User: The target is an AdoMet activation domain-containing protein from a Clostridia bacterium.

Target sequence: MNHTDVLYREIEPKRLVPDERELAARLGGGCMILSADESLEELYEIMRPRYSAVRVPVSYEDSAVLIDGYRIESEGLMKNLSGAAEAYLIAVTLGTEVDTYLHRLGFLSGARRFAADAVASALAEALVCLADRELSCSLDCRPRFSPGYGDLPLSYQEVLLERVNGESLLGIRLTDTSFMLPSKSITAIMGIM

Starting binder: NELKELIEKLDKELFYLMEQIKAIEHKAINDPEAKKEYEQLFQQAIEVYKVIMELEEIEAKQQ

This is the structural model for those sequences.
Amino acid sequence: MNHTDVLYREIEPKRLVPDERELAARLGGGCMILSADESLEELYEIMRPRYSAVRVPVSYEDSAVLIDGYRIESEGLMKNLSGAAEAYLIAVTLGTEVDTYLHRLGFLSGARRFAADAVASALAEALVCLADRELSCSLDCRPRFSPGYGDLPLSYQEVLLERVNGESLLGIRLTDTSFMLPSKSITAIMGIM
Amino acid sequence: NELKELIEKLDKELFYLMEQIKAIEHKAINDPEAKKEYEQLFQQAIEVYKVIMELEEIEAKQQ
């Protein structure tokens, strides 16, 4: 069932600029090669960056947080929210064509796929940071906190994705092993004070 | 020729390291043993990548 209160945005690819320090970390400082620029340009041509988000109420019990009425036992999430009465649930993706591109590139060059994968990961992070900035405009928001990090159960990922229309709007599915497809996808909870 | 063959061998090694990383990366979020293996594989991949880049630079200067 598609929720009618979900915000959806498509983002022009070139608004996403990969962070150079993140690229250096992923590549061990080897990102000075001209081929990295070619990977970025190819990714800009094929990616379809999008995000969806919904603003939901948050409440608390002794040892649990209720997000949109869903009970979660997580000390890490409770500390992160710091008493926030609302939160954004957020999902972002670069789209399926990035997965196809990386897969095909691997048959041509493992080194090129390794570098392109690093660039794509940095672009996905740039996308979620862009979503954060747009959603938090004029609000006092907590840092993002994702399912599977700390003691927040990864099982919440499925609940979050359902709530933001992740499949219908973004094409995001969970595999039997709990991977998100497309692979350059990120989910998060962002508390609103 | 020998340089090119070494680069190709390392390129295949990097391909397989990436496949191994992908196979365990979702487990690495919550499982400390999987996280340690992921980090070790990723560090190995970085080292192989750096060697490939150095060898390609040498190859380019030989033309």

Reply: The effects I describe, structures and outcomes alike, are a model's predictions and have not been measured.

User: Would changing the binder's histidine 26 to isoleucine and isoleucine 29 to lysine outcompete the starting template?

Reply: No, it is predicted to lose. His26 hydrogen-bonds to the backbone of target Thr177, which isoleucine's hydrocarbon side chain cannot do, although packing on target Phe179 survives. Position 29 moves from target Gly148 to Tyr149. Either change could be responsible.

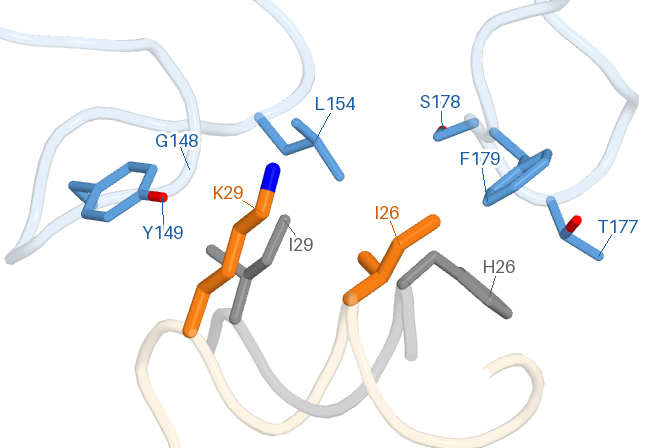
Histidine 26 to isoleucine and isoleucine 29 to lysine near target Gly148, Tyr149, Thr177 and Phe179, with old side chains gray, new ones orange and target residues blue. Each close-up shows one of several predicted models, with close polar atoms joined by dashes; the text counts only contacts that most of the models share.

User: Is the interaction likely to be reinforced by leucine 14 to phenylalanine with glutamate 25 to glutamine?

Reply: No, likely badly undermined. In the template, Leu14 rests against target Gly110, Ala111 and Phe114, and Glu25 against Phe179. The variant has no reliable predicted placement, so crowding by the larger ring is only a guess.

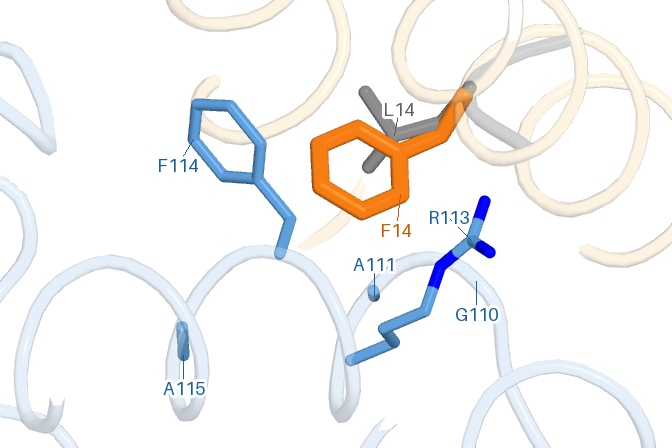
Leucine 14 to phenylalanine, overlaid on the template's pose beside target Gly110, Ala111 and Phe114.

User: If the template acquires asparagine 30 to leucine and isoleucine 46 to valine, which way would binding move?

Reply: Downward, most likely. Leu30 settles against target Leu154, which asparagine only grazes, but the shorter Val46 gives up firm contact with target Arg26. That loss may outweigh the gain.

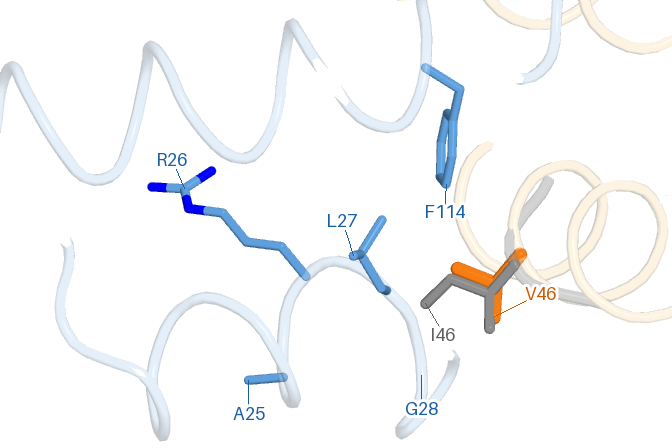
Isoleucine 46 to valine beside target Arg26, Leu27 and Gly28.

User: Would phenylalanine 15 to asparagine with tyrosine 49 to threonine outcompete the template?

Reply: No, it is expected to lose heavily. Asn15 hydrogen-bonds to target Arg113 but lacks the ring's packing there and on Gly106. Thr49 reaches target Met32 but lets go of Leu27 and Ala115. Small polar groups probably cover these surfaces poorly.

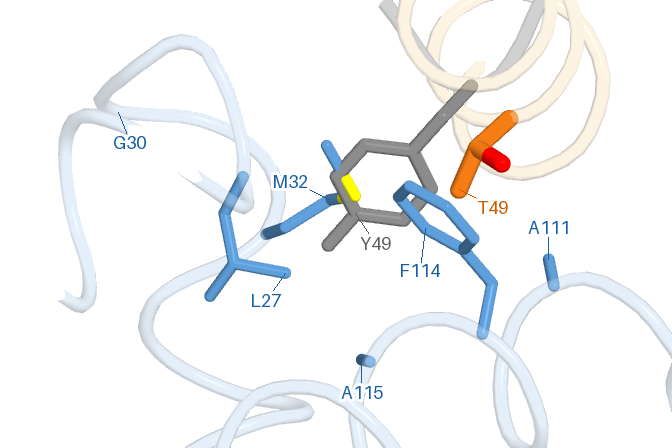
Tyrosine 49 to threonine among target Leu27, Met32, Ala111 and Phe114.

User: Would glutamate 19 to aspartate with lysine 22 to glutamate reinforce the interaction?

Reply: No, they likely undermine it. Both new residues form salt bridges with target Arg113, but position 22 trades one like-charge neighbor, Arg113, for another, Asp117. Binder Glu25 also loses target Phe179. The extra salt bridge apparently cannot compensate.

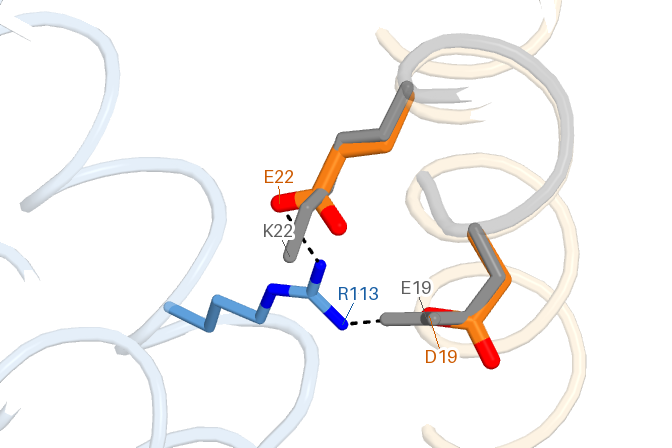
Glutamate 19 to aspartate and lysine 22 to glutamate beside target Arg113.

User: Where would binding go with asparagine 30 to threonine and tyrosine 49 to phenylalanine?

Reply: Upward, most likely, and this becomes the template. Thr30 sits against target Gly148 and Leu154, which asparagine only brushes. Phe49 keeps tyrosine's contacts with target Leu27, Ala111, Phe114 and Ala115 and adds Met32. Dropping the hydroxyl may suit this nonpolar patch, though the two changes cannot be separated.

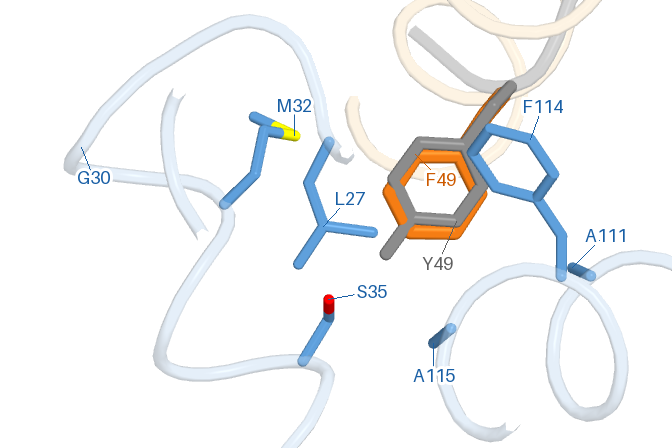
Tyrosine 49 to phenylalanine among target Leu27, Met32, Ala111, Phe114 and Ala115.

User: Would aspartate 11 to tyrosine with glutamate 25 to tryptophan beat this template?

Reply: No, it would plausibly lose by a wide margin. Asp11 hydrogen-bonds to target Ser109 and the backbone of Gly110 and Ala111. Bulky rings might fit poorly there or by target Phe179, but the model cannot place this variant with any certainty.

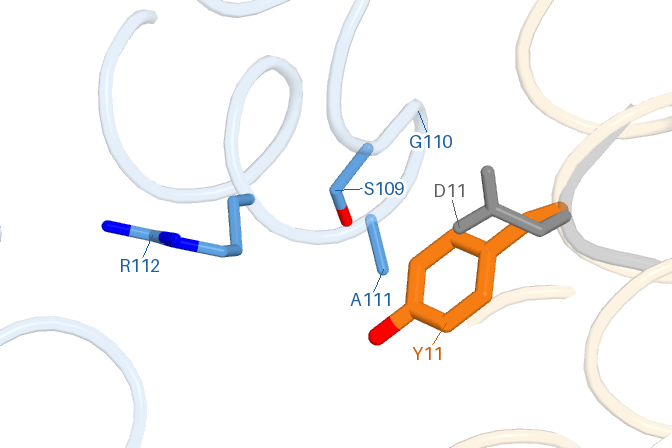
Aspartate 11 to tyrosine, overlaid on the template's pose near target Ser109, Gly110 and Ala111.

User: Is the interaction likely to be reinforced by lysine 22 to histidine with isoleucine 52 to leucine?

Reply: No, likely undermined. Lys22 has no stable partner in this template, and His22 only skims target Asp117. Leu52 loosens isoleucine's contact with target Ala111. Neither adds a firm contact.

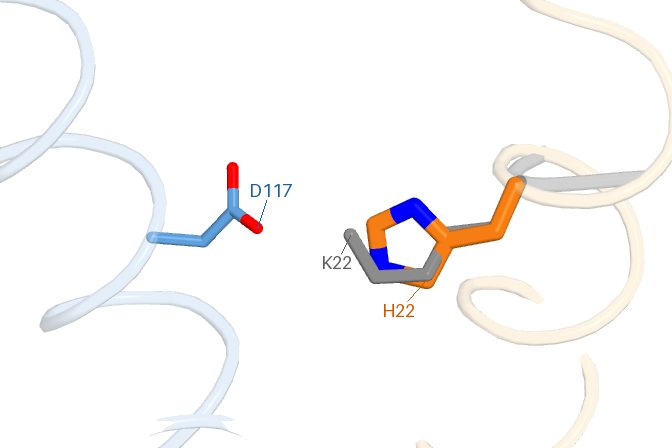
Lysine 22 to histidine near target Asp117.

User: Which way would binding move with isoleucine 52 to leucine and alanine 60 to glutamate?

Reply: Probably nowhere. Leu52 again only grazes target Ala111, and position 60 has no lasting target contact either way. Leucine seems tolerated, which hints that His22 causes the previous drop. The template stays.

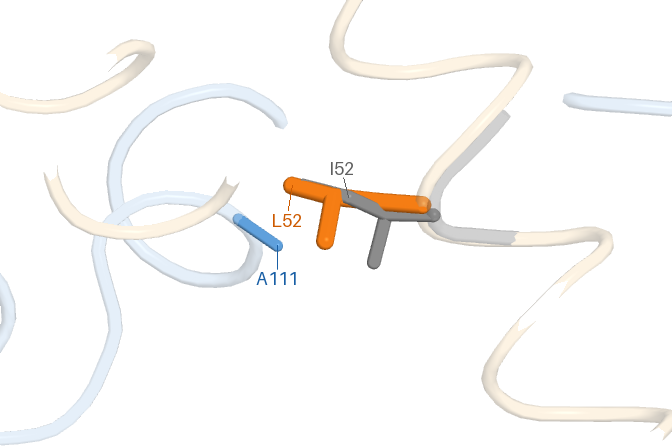
Isoleucine 52 to leucine beside target Ala111.

User: Would lysine 12 to alanine with isoleucine 29 to lysine outcompete the template?

Reply: No, plausibly it would lose. Neither residue at 12 engages the target. Ile29 now covers target Gly148 and Tyr149, whereas lysine keeps only Tyr149, so uncovering Gly148 may be the cost.

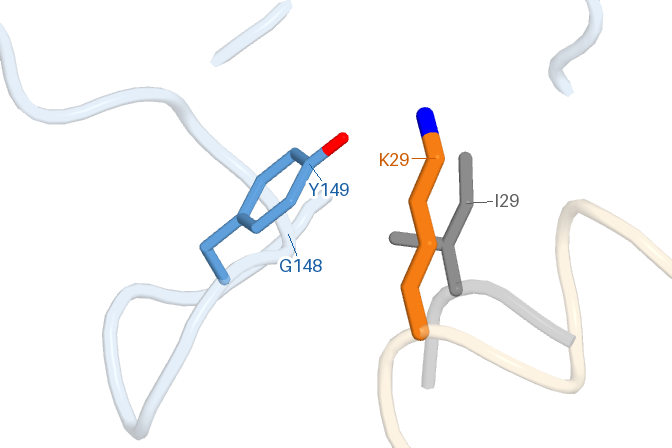
Isoleucine 29 to lysine beside target Gly148 and Tyr149.

User: Would glutamine 20 to glutamate with alanine 34 to leucine reinforce the interaction?

Reply: No, they likely leave it as is. Neither position holds on to the target before or after, so the added charge and bulk seem to matter little. Neither change is kept.

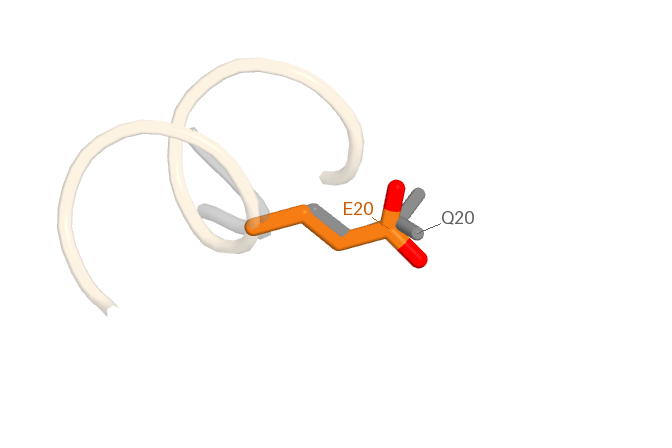
Glutamine 20 to glutamate, with no target residue close enough to draw.

User: Suppose the template acquires glutamate 25 to asparagine and phenylalanine 49 to tryptophan. Where does binding go?

Reply: Sharply downward, most likely, with no dependable modelled pose. Tryptophan may be too large for Phe49's place between target Leu27, Met32 and Phe114. However, replacing Glu25, which leans on target Phe179, again coincides with an uncertain pose, so that change is also suspect.

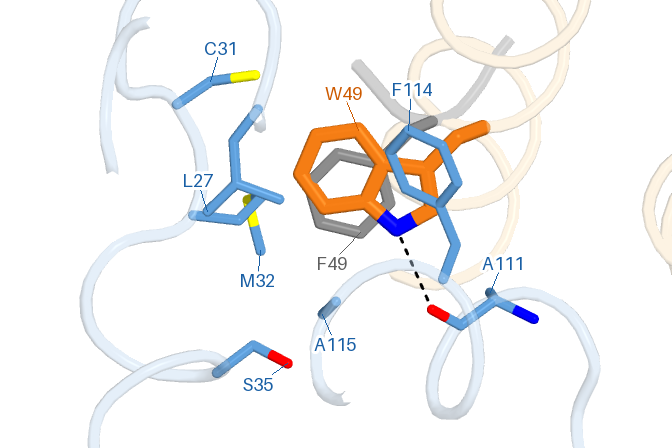
Phenylalanine 49 to tryptophan, overlaid on the template's pose among target Leu27, Met32 and Phe114.

User: Would threonine 30 to glutamine with isoleucine 46 to leucine beat the template?

Reply: No, it is predicted to fall far behind. Gln30 gains a hydrogen bond to the backbone of target Leu152 but leaves Leu154. Leu46 keeps target Leu27 and shifts toward Gly28 and Phe114, abandoning Arg26. Valine also loses that packing, suggesting isoleucine's shape matters.

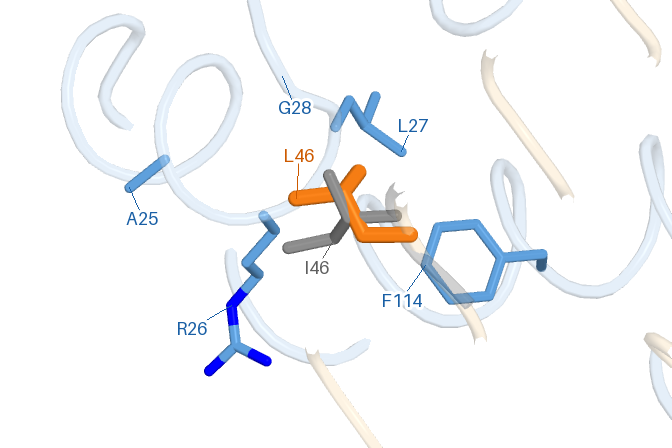
Isoleucine 46 to leucine near target Arg26, Leu27, Gly28 and Phe114.

User: Is the interaction likely to be reinforced by aspartate 11 to threonine with lysine 22 to histidine?

Reply: Yes, likely reinforced, making this the new template. Thr11 gives up aspartate's hydrogen bonds and simply rests on target Gly110, while His22 now meets target Phe179. Binder His26 gains target Gly148, and Thr30 hydrogen-bonds to the backbone of Gly150. Since His22 appears in an earlier losing variant, Thr11 may let the helix settle differently, though it is untested alone.

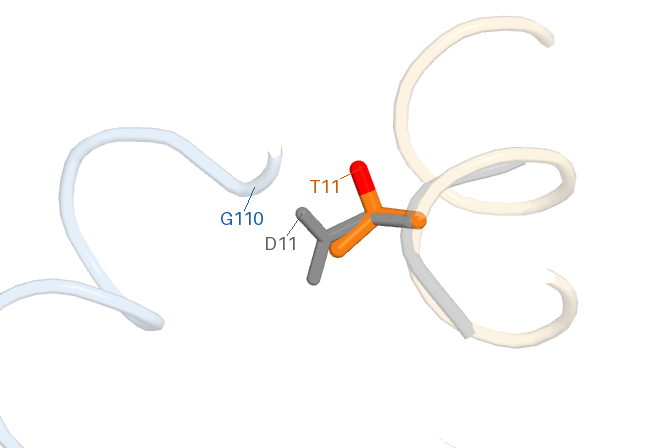
Aspartate 11 to threonine beside target Gly110, with the old binder overlaid on the new pose.

User: Which way would binding move with isoleucine 29 to lysine and isoleucine 52 to leucine?

Reply: Upward, most likely, and both are kept. Lys29 preserves the contact with target Tyr149, and Leu52 adds target Gly110 to Ala111. Binder His26 and Glu56 gain hydrogen bonds to the backbones of target Pro147 and Ala111, respectively. Neither change appears in an earlier winner, so context probably matters: in this template Ile29 has no Gly148 contact to lose.

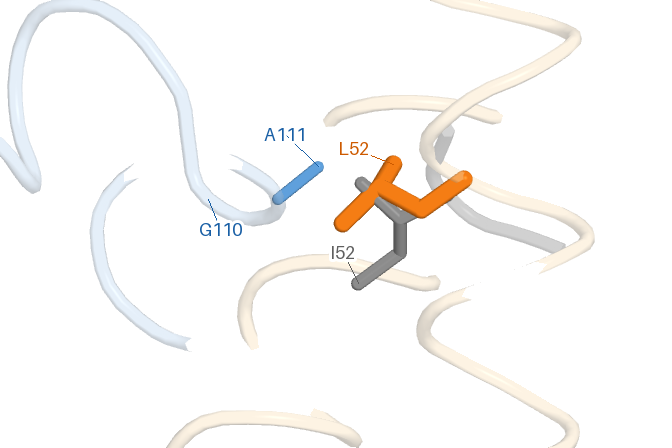
Isoleucine 52 to leucine beside target Gly110 and Ala111.

User: Which design comes out best, and what does this target want?

Reply: That last variant is predicted to bind far better than the start. It carries Thr11, His22, Lys29, Thr30, Phe49 and Leu52.

Final binder: NELKELIEKLTKELFYLMEQIHAIEHKAKTDPEAKKEYEQLFQQAIEVFKVLMELEEIEAKQQ

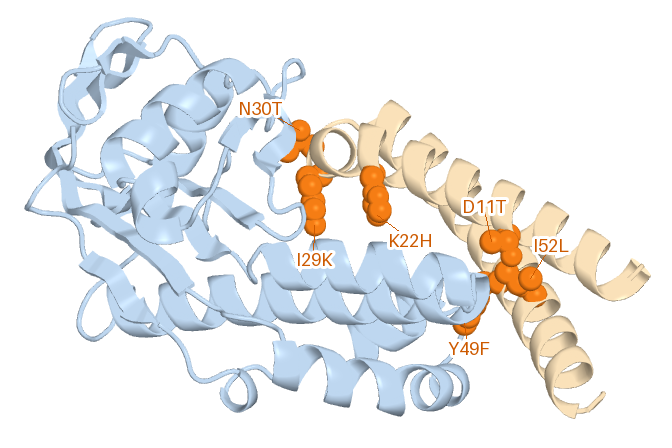
The final complex, with the target pale blue, the binder pale orange and side chains that differ from the start as orange spheres.

The predictions favor a nonpolar core. Binder Leu14, Met18, Ala45 and Phe49 surround target Phe114, while Phe49, Leu52 and Met53 cover Ala111. Binder Phe15 lies against target Arg113, and Ile46 against Arg26 and Leu27.

Around that core, they favor polar side chains that hydrogen-bond, often to the target's backbone. Binder His26 and Thr30 hold the target loop from Pro147 to Gly150, with Lys29 against Tyr149. Binder His22 pairs with target Asp117, Lys50 with Gly28, and Glu56 with Ser109 through Ala111. A small threonine suits position 11 alongside His22.

They disfavor variants with bigger rings at 11, 14 or 49, small polar residues at 15 and 49, acid at 22, or replacements for His26 or Ile46. Glu25 is safest kept, although it makes no steady contact in the final model. Because changes come in pairs, these individual preferences remain inferences, and those at 22, 29 and 52 appear to depend on the rest of the binder.